Side-chain changes in an antibody Fv against a bacterial cytoplasmic protein

The target was a bacterial cytoplasmic protein: MEKKILFYGMTKEKMCFNHILLNALDLSEAGFEVKIIFEGGSVTLVENFEKENTGPYKKVKEKGLIAGICFACSKALGVLEANEKSGLPLLNDMMGHAGIKKYAEEGYEIISM

The starting Fv, with its heavy and light chains each numbered sequentially, was: VH: QVQLQQSGPRLVRPSQTLSLTCAISGDSDPSDVYIYSWIRQSPSRGLEWLGQTLNLGDKYNKYAVSVESRITVNPDTSRNQFTLQLNSVTPEDTALYYCARESVFGPDIGAFDYWGQGTLVTVSS VL: QSALTQPASVSGSPGQSITISCTGTSSDVGRGYLVHWYQQHPDKAPKVLLYENSNRASGVSSRFSGSKSGNTASLTISGLQAEDQADYHCQSYASSSYYVFGGGTKLTVL

The predicted pose of the binder on its target:
Amino acid sequence: MEKKILFYGMTKEKMCFNHILLNALDLSEAGFEVKIIFEGGSVTLVENFEKENTGPYKKVKEKGLIAGICFACSKALGVLEANEKSGLPLLNDMMGHAGIKKYAEEGYEIISM
Amino acid sequence: QVQLQQSGPRLVRPSQTLSLTCAISGDSDPSDVYIYSWIRQSPSRGLEWLGQTLNLGDKYNKYAVSVESRITVNPDTSRNQFTLQLNSVTPEDTALYYCARESVFGPDIGAFDYWGQGTLVTVSS
Amino acid sequence: QSALTQPASVSGSPGQSITISCTGTSSDVGRGYLVHWYQQHPDKAPKVLLYENSNRASGVSSRFSGSKSGNTASLTISGLQAEDQADYHCQSYASSSYYVFGGGTKLTVL
Repeated sequence: MEKKILFYGMTKEKMCFNHILLNALDLSEAGFEVKIIFEGGSVTLVENFEKENTGPYKKVKEKGLIAGICFACSKALGVLEANEKSGLPLLNDMMGHAGIKKYAEEGYEIISM
Repeated sequence: QVQLQQSGPRLVRPSQTLSLTCAISGDSDPSDVYIYSWIRQSPSRGLEWLGQTLNLGDKYNKYAVSVESRITVNPDTSRNQFTLQLNSVTPEDTALYYCARESVFGPDIGAFDYWGQGTLVTVSS
Repeated sequence: QSALTQPASVSGSPGQSITISCTGTSSDVGRGYLVHWYQQHPDKAPKVLLYENSNRASGVSSRFSGSKSGNTASLTISGLQAEDQADYHCQSYASSSYYVFGGGTKLTVL
């Protein structure tokens, strides 16, 4: 309805990030508008999620819930090429990083994990 | 206040290893992460990025495809330095070599904000 | 490696405005990757001039401005002065090279 949630994914731990993915699916099925950003160390998880192409990541990506991946962190952590191959947007709106301003202005509740 | 000071030989014979050192001095923000790069310049190729390392170690090192089989960048965090090693050099590697810094979280800069003074390296018999 | 295309040289007279272009492709500059500009005087290292398309580095005159549209970034220098005579390099990003530089533009102030 009017419930909007942005998951600002910071964790590099795959187990923890899978909980973000599961919550995104659960909330999306409940009618929430859900978006996910890969930020910080989590940018290194994308390559592995793409290779596996299974489970909650696959569903989340097929539903179009992933807003994008931080550009600056992808560059710094050596995964820029891999993340470009994902086809997901590389976000750089906040000094080369992925910011939350757009989502806050649009009424999203921000959950950072 | 940040200064990058380069050192290393200016003449290297073909097939040998070109080695350069970049020493970093001055204030660093401990809450930031810095990327240190080697960049070279020649009249025919202009500026060419070669590779990078972080001030946190070499876990995420990345190198330009054109030199990736011959290059190593080694951080030495205990001495606040990092080095370039370029193996099997040819006359095509003759260039002015720079080290440079990029701040990952700096409030005003995401570009190469500090550069070393440059080292002209000639590869010749 | 994809290089960014700059004119080899540009000239102008004191007081004039000039623009230096930096053209990439839809897969780098046109994809939204940020562009940075460096000024390099003879026998000196490059020095950052503009970062993230249009932001001036500390101490850089407001006579320097930048913009980006489509595949092209532009550096404009208004009110040309003798000390502006230098080489100007643009730099952005590409997957195959991580960092890509333009070929450089020599600005002559007549």

Every structure and every gain or loss in binding described here was predicted by computer, and none was measured.

1. The first variant put asparagine in place of light Leu34, a CDR-L1 residue that only grazed target Asn92 and Gly96. Compared with the starting design, the change was predicted to be beneficial, and this variant became the running best. The asparagine made no lasting contact with the target, although heavy Lys62 gained a salt bridge to target Glu81. A small polar residue may have suited this edge better than leucine, but the local contacts did not explain the gain.

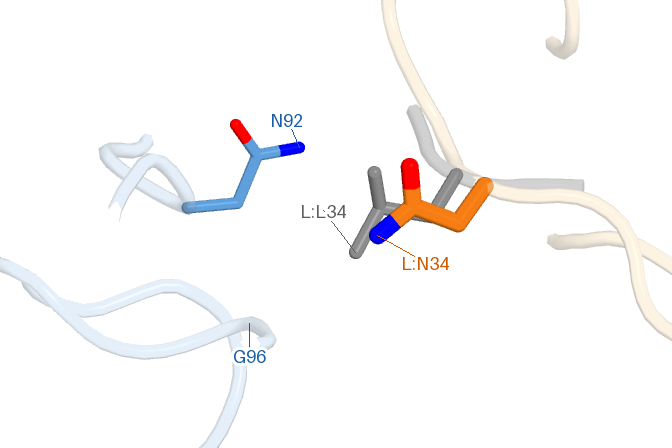
Asparagine (orange) in place of light Leu34 (gray), with target Asn92 and Gly96 in blue. These views use one predicted model apiece and draw its polar contacts as dashes; the description keeps to bonds found in a majority of the models.

2. Next came methionine in place of light Tyr98, in CDR-L3. The tyrosine had rested against target Lys75, Gly78 and Leu80 and hydrogen-bonded to the target backbone at Gly78, Val79 and Leu80. The change was predicted to be deleterious and was dropped. The variant could not be placed reliably on the target, so its contacts were unknown. Perhaps a flexible chain was a poor substitute for a broad, flat ring.

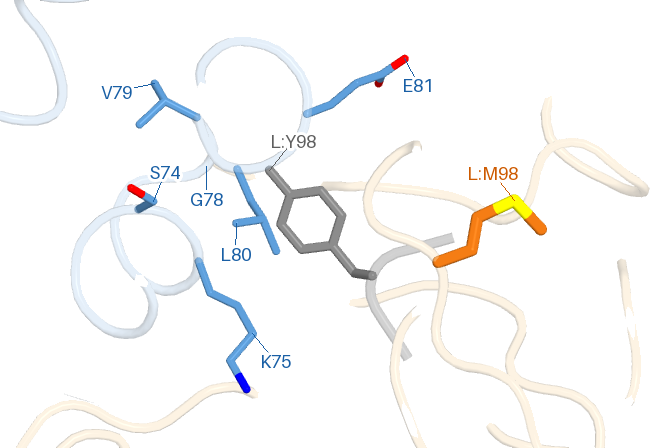
Methionine in place of light Tyr98, with target Lys75, Gly78, Val79 and Leu80.

3. This variant combined alanine in place of heavy Glu102, in CDR-H3, with tyrosine in place of light Arg31, in CDR-L1. The glutamate had formed a salt bridge with target Lys75, and the arginine had lain against target Glu84. The pair was predicted to be strongly deleterious, and the running best stood. No dependable structure of the complex emerged. Alanine cannot form a salt bridge, which made a plausible cause, but the two changes were not separated here.

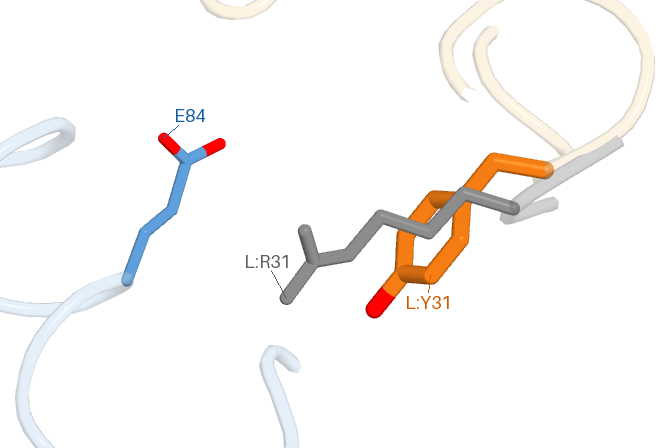
Tyrosine in place of light Arg31, with target Glu84.

4. Lysine was tried in place of light Tyr98, whose ring covered target Lys75, Gly78 and Leu80. The prediction was deleterious, so the tyrosine stayed. The lysine found no stable partner. A few light-chain contacts appeared elsewhere, but heavy Ile35 lost its packing against target Ala76, and heavy Gln52 lost its hydrogen bond to the backbone of target Lys75. Losing the ring probably mattered, and a positive charge near that target lysine may have added to the cost.

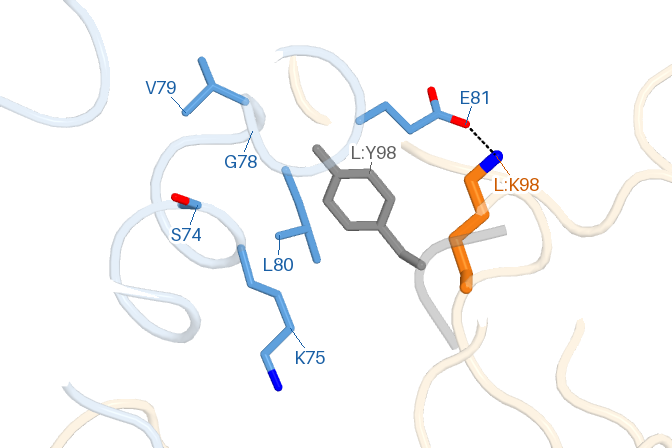
Lysine in place of light Tyr98, with target Lys75, Gly78, Leu80 and Glu81.

5. Tryptophan then went in place of light Tyr98, which both packed against the target and hydrogen-bonded to its backbone from Gly78 to Leu80. This change was predicted to be neutral and was not adopted. The tryptophan still covered target Lys75, Gly78 and Leu80, but made none of the hydrogen bonds. Set beside methionine and lysine, it suggested that aromatic packing mattered more here than the tyrosine hydroxyl.

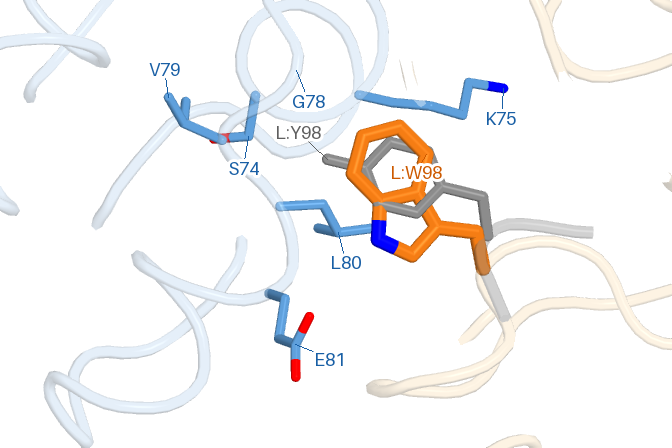
Tryptophan in place of light Tyr98, with target Lys75, Gly78, Val79 and Leu80.

6. Asparagine in place of heavy Leu54, in CDR-H2, came with glycine in place of light Ala94, in CDR-L3. The leucine had leaned on target Ala76, while the alanine had no consistent target contact. Together they were predicted to be beneficial, and both entered the running best. The asparagine hydrogen-bonded to the backbone of target Ala76, and the glycine found no partner. Light Tyr33 also gained packing against target Leu90, light Glu52 bonded to the backbone of target Gly96, and heavy Lys59 no longer sat near the like charge of target Lys12. An amide may have suited the exposed backbone better than leucine, though neither change was tested alone.

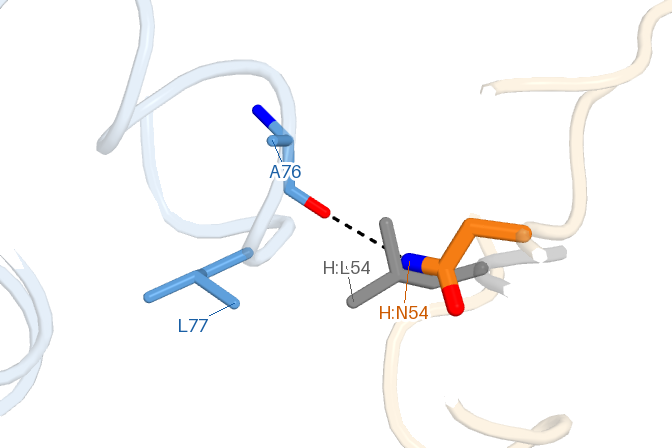
Asparagine in place of heavy Leu54, with target Ala76 and Leu77.

7. Within CDR-L3, tryptophan went in place of light Tyr93 and arginine in place of light Tyr98. The first tyrosine had packed against target Phe71 and Lys75 and hydrogen-bonded to that lysine. The second had held target Lys75 and the stretch from Gly78 to Leu80. The combination was predicted to be deleterious and was set aside. The tryptophan kept the packing without the hydrogen bond, while the arginine traded the tyrosine's contacts for a salt bridge to target Glu81. That bridge apparently did not repay the losses, although either change could have been responsible.

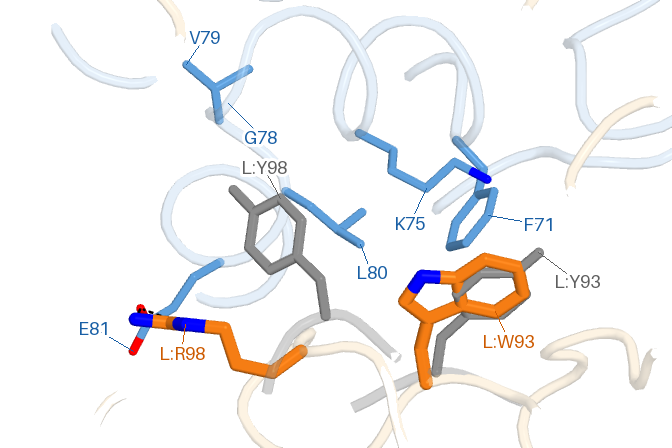
Arginine in place of light Tyr98 and tryptophan in place of light Tyr93, with target Phe71, Lys75, Leu80 and Glu81.

8. Arginine in place of light Tyr98, the ring over target Lys75, Gly78 and Leu80, was next paired with leucine in place of heavy Tyr60, a CDR-H2 residue lying against target Leu77. The predicted effect was deleterious, and neither change was kept. This time the arginine held no lasting contact, and the leucine only skimmed the target from Lys75 to Gly78. Heavy Gln52 and light Tyr33 lost contacts too. Reduced aromatic packing was the likely cause, with each position's share unknown.

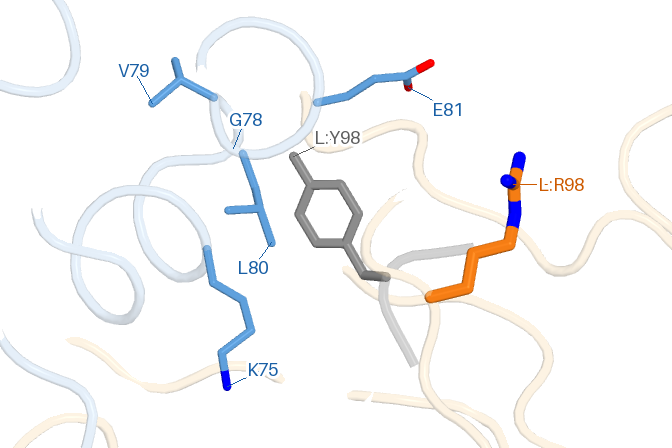
Arginine in place of light Tyr98, with target Lys75, Gly78, Leu80 and Glu81.

9. Alanine was put in place of light Tyr33, a CDR-L1 residue that packed against target Phe71, Glu84 and Leu90 and hydrogen-bonded to that glutamate. This single change was predicted to be strongly deleterious, leaving the running best as it was. The alanine no longer engaged the target. Light Tyr51 and Glu52 also came away from target Met95, and the latter lost its bond to the backbone of target Gly96. The tyrosine therefore seemed both to fill its own site and to steady the neighbouring contacts.

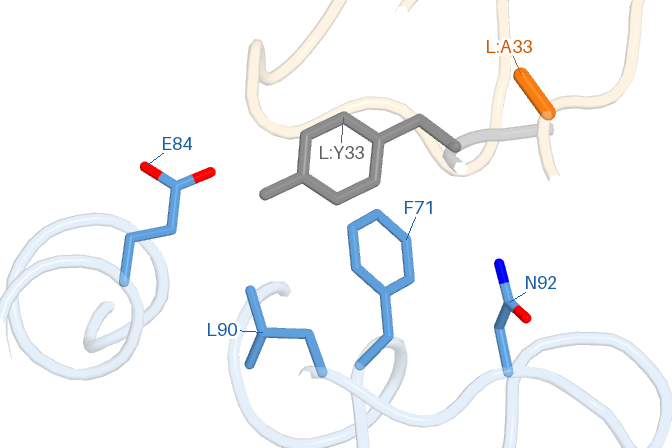
Alanine in place of light Tyr33, with target Phe71, Glu84, Leu90 and Asn92.

10. Aspartate in place of heavy Gly110, in CDR-H3, was combined with asparagine in place of light Ser95, in CDR-L3. The glycine had just brushed target Lys75, and the serine had sat against target Glu81. The variant was predicted to be beneficial and became the running best. The aspartate packed against target Met95, a contact that heavy Ile109 gave up, and the asparagine lay against target Glu84. Heavy Lys62 also settled onto target Gly78. The longer side chains may have fitted the surface more closely, but the credit could not be divided.

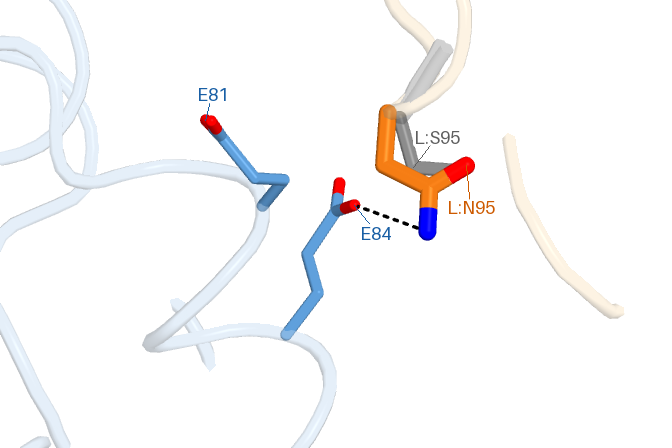
Asparagine in place of light Ser95, with target Glu81 and Glu84.

11. The next variant had tryptophan in place of light Tyr33 and proline in place of light Tyr99. The former tyrosine had touched target Phe71 and Leu90 and hydrogen-bonded to target Glu84, while the latter, in CDR-L3, had packed against target Lys75. The prediction was strongly deleterious, and both changes were discarded. There was no trustworthy pose from which to read contacts. Tryptophan might have crowded its site, or proline might have distorted its loop.

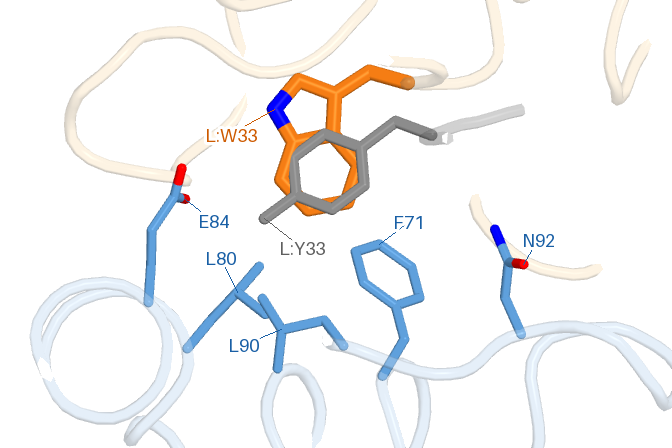
Tryptophan in place of light Tyr33, with target Phe71, Glu84 and Leu90.

12. Methionine went in place of light Tyr99, the ring alongside target Lys75. It was predicted to be strongly deleterious and was not retained. The methionine still touched that lysine, but heavy Lys62 lost target Gly78 and heavy Asp110 lost target Met95. Contact with the lysine was thus apparently not enough, and the rigid ring may have helped to hold the two antibody chains in position on the target.

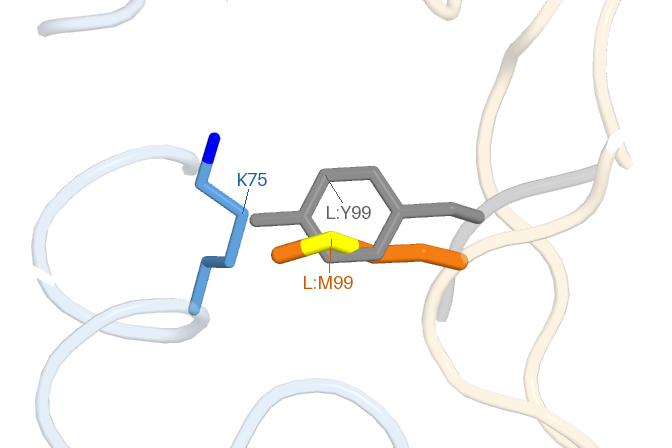
Methionine in place of light Tyr99, with target Lys75.

13. Serine was tried in place of heavy Gly106, a CDR-H3 residue in only glancing contact with target Met95. The change was predicted to be beneficial and was carried forward. The serine's contact was just as faint, so the interface offered no explanation. One possibility was that serine, with less backbone freedom than glycine, steadied the loop.

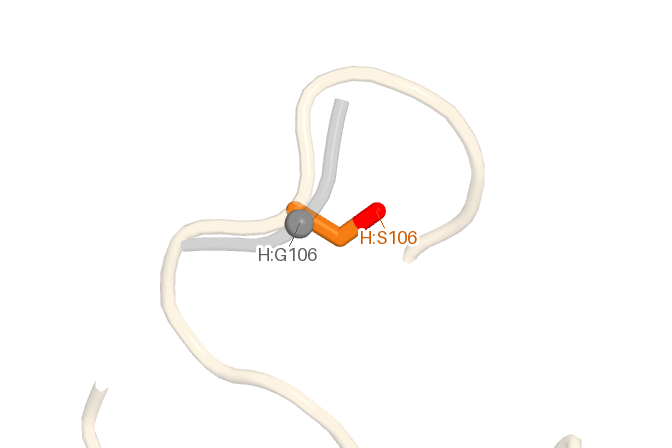
Serine in place of heavy Gly106, with no target residue near enough to be drawn.

14. In CDR-H1, tyrosine went in place of heavy Ile35, which had rested on target Ala76. A strongly deleterious effect was predicted, and the isoleucine stayed. The variant's position on the target was uncertain, so no contacts could be assigned. The space beside that target alanine may have been too tight for an aromatic ring.

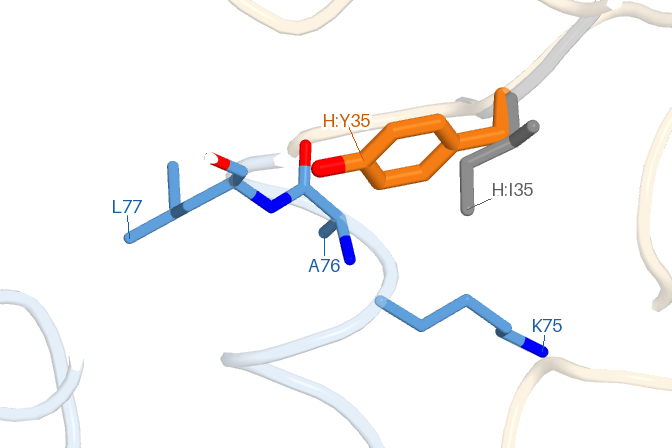
Tyrosine in place of heavy Ile35, overlaid on the running best's pose, with target Lys75, Ala76 and Leu77.

15. Glycine in place of heavy Asp110 was paired with phenylalanine in place of light Tyr33. The aspartate had touched target Met95, and the tyrosine had packed against target Phe71 and Glu84, hydrogen-bonding to the latter. The pair was predicted to be strongly deleterious, so the running best remained. The glycine made no steady contact, and the phenylalanine lay against target Phe71 and Leu90 without the hydrogen bond. Light Arg31 gained a salt bridge to target Glu84, while light Glu52 lost its bond to target Gly96. The missing hydroxyl, the missing aspartate or both could have explained the drop.

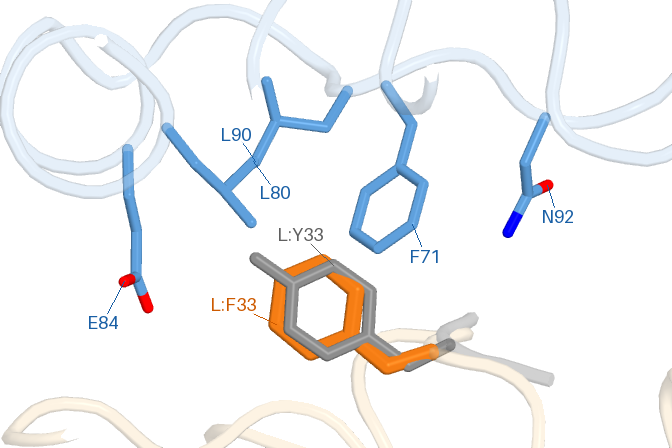
Phenylalanine in place of light Tyr33, with target Phe71, Glu84 and Leu90.

16. Isoleucine in place of heavy Asp108, in CDR-H3, came with serine in place of light Asn95. The aspartate had scarcely reached target Met95, and the asparagine had packed against target Glu84. These changes were predicted to be deleterious and were left behind. The isoleucine found no target partner, and the serine lay against target Glu81. Heavy Asp110 and light Tyr51 lost their packing on target Met95, and heavy Lys62 left target Gly78. This wider loosening was a plausible cause, but it could not be traced to one change.

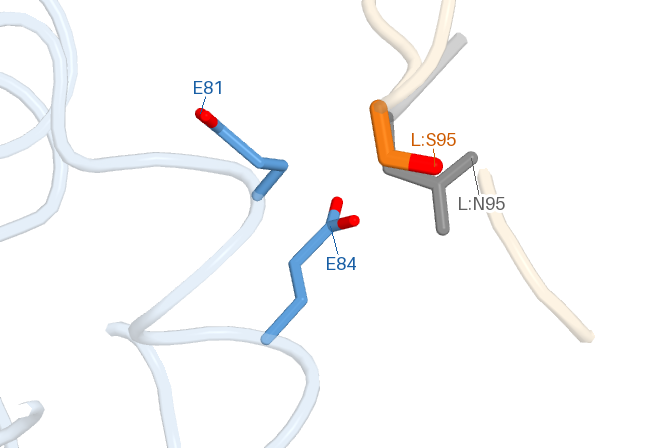
Serine in place of light Asn95, with target Glu81 and Glu84.

17. Tyrosine was tried on its own in place of light Arg31, which by then only grazed target Glu84, Leu88 and Leu90. The change was predicted to be deleterious, and the arginine stayed. The tyrosine packed against target Glu84, and heavy Lys62 exchanged target Gly78 for a salt bridge to target Glu81. However, light Gly32 lost its backbone hydrogen bond to target Asn92, heavy Asp110 left target Met95, and heavy Lys59 approached the like charge of target Lys12. The ring seemed to gain a local contact at the expense of the overall fit.

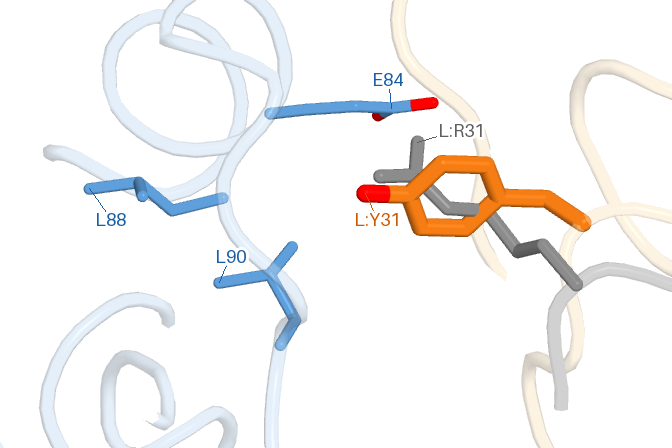
Tyrosine in place of light Arg31, with target Glu84, Leu88 and Leu90.

The best design overall was variant 13, whose accumulated changes were predicted to be strongly beneficial relative to the start. It carried heavy Asn54, Ser106 and Asp110, together with light Asn34, Gly94 and Asn95.

Its sequence was: VH: QVQLQQSGPRLVRPSQTLSLTCAISGDSDPSDVYIYSWIRQSPSRGLEWLGQTNNLGDKYNKYAVSVESRITVNPDTSRNQFTLQLNSVTPEDTALYYCARESVFSPDIDAFDYWGQGTLVTVSS VL: QSALTQPASVSGSPGQSITISCTGTSSDVGRGYNVHWYQQHPDKAPKVLLYENSNRASGVSSRFSGSKSGNTASLTISGLQAEDQADYHCQSYGNSSYYVFGGGTKLTVL

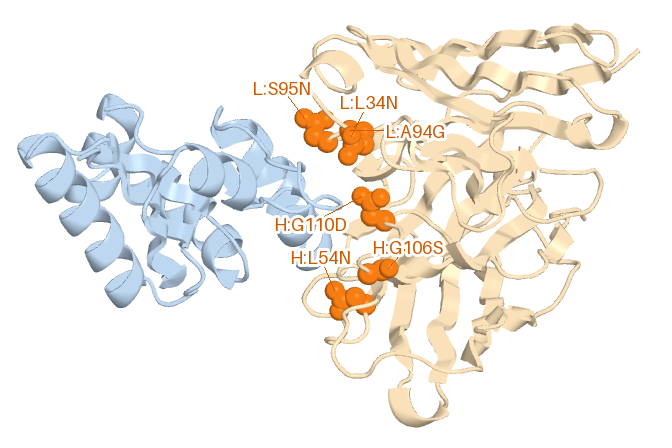
The whole final complex, with the target in pale blue, the binder in pale orange and the side chains that differ from the start as orange spheres.

Taken together, the predictions favored a binder that surrounded target Lys75 with aromatic rings and an opposite charge, supplied by light Tyr93, Tyr98 and Tyr99 and heavy Glu102. Light position 98 accepted tyrosine or tryptophan, and light position 99 preferred tyrosine to methionine. They also favored tyrosine at light position 33, where it joined target Phe71 and Glu84. Around target Ala76, they favored isoleucine over a larger ring at heavy position 35, and the best design met the nearby target backbone with the amides of heavy Gln52 and Asn54. Heavy Asp110 and light Tyr51 and Glu52 held target Met95.

At the margins, the predictions favored small polar side chains: light Asn34 and heavy Ser106 individually, and heavy Asn54, heavy Asp110 and light Asn95 within paired changes. They weighed against replacing the central tyrosines with small, flexible or positively charged residues, and against adding tyrosine at heavy position 35 or light position 31.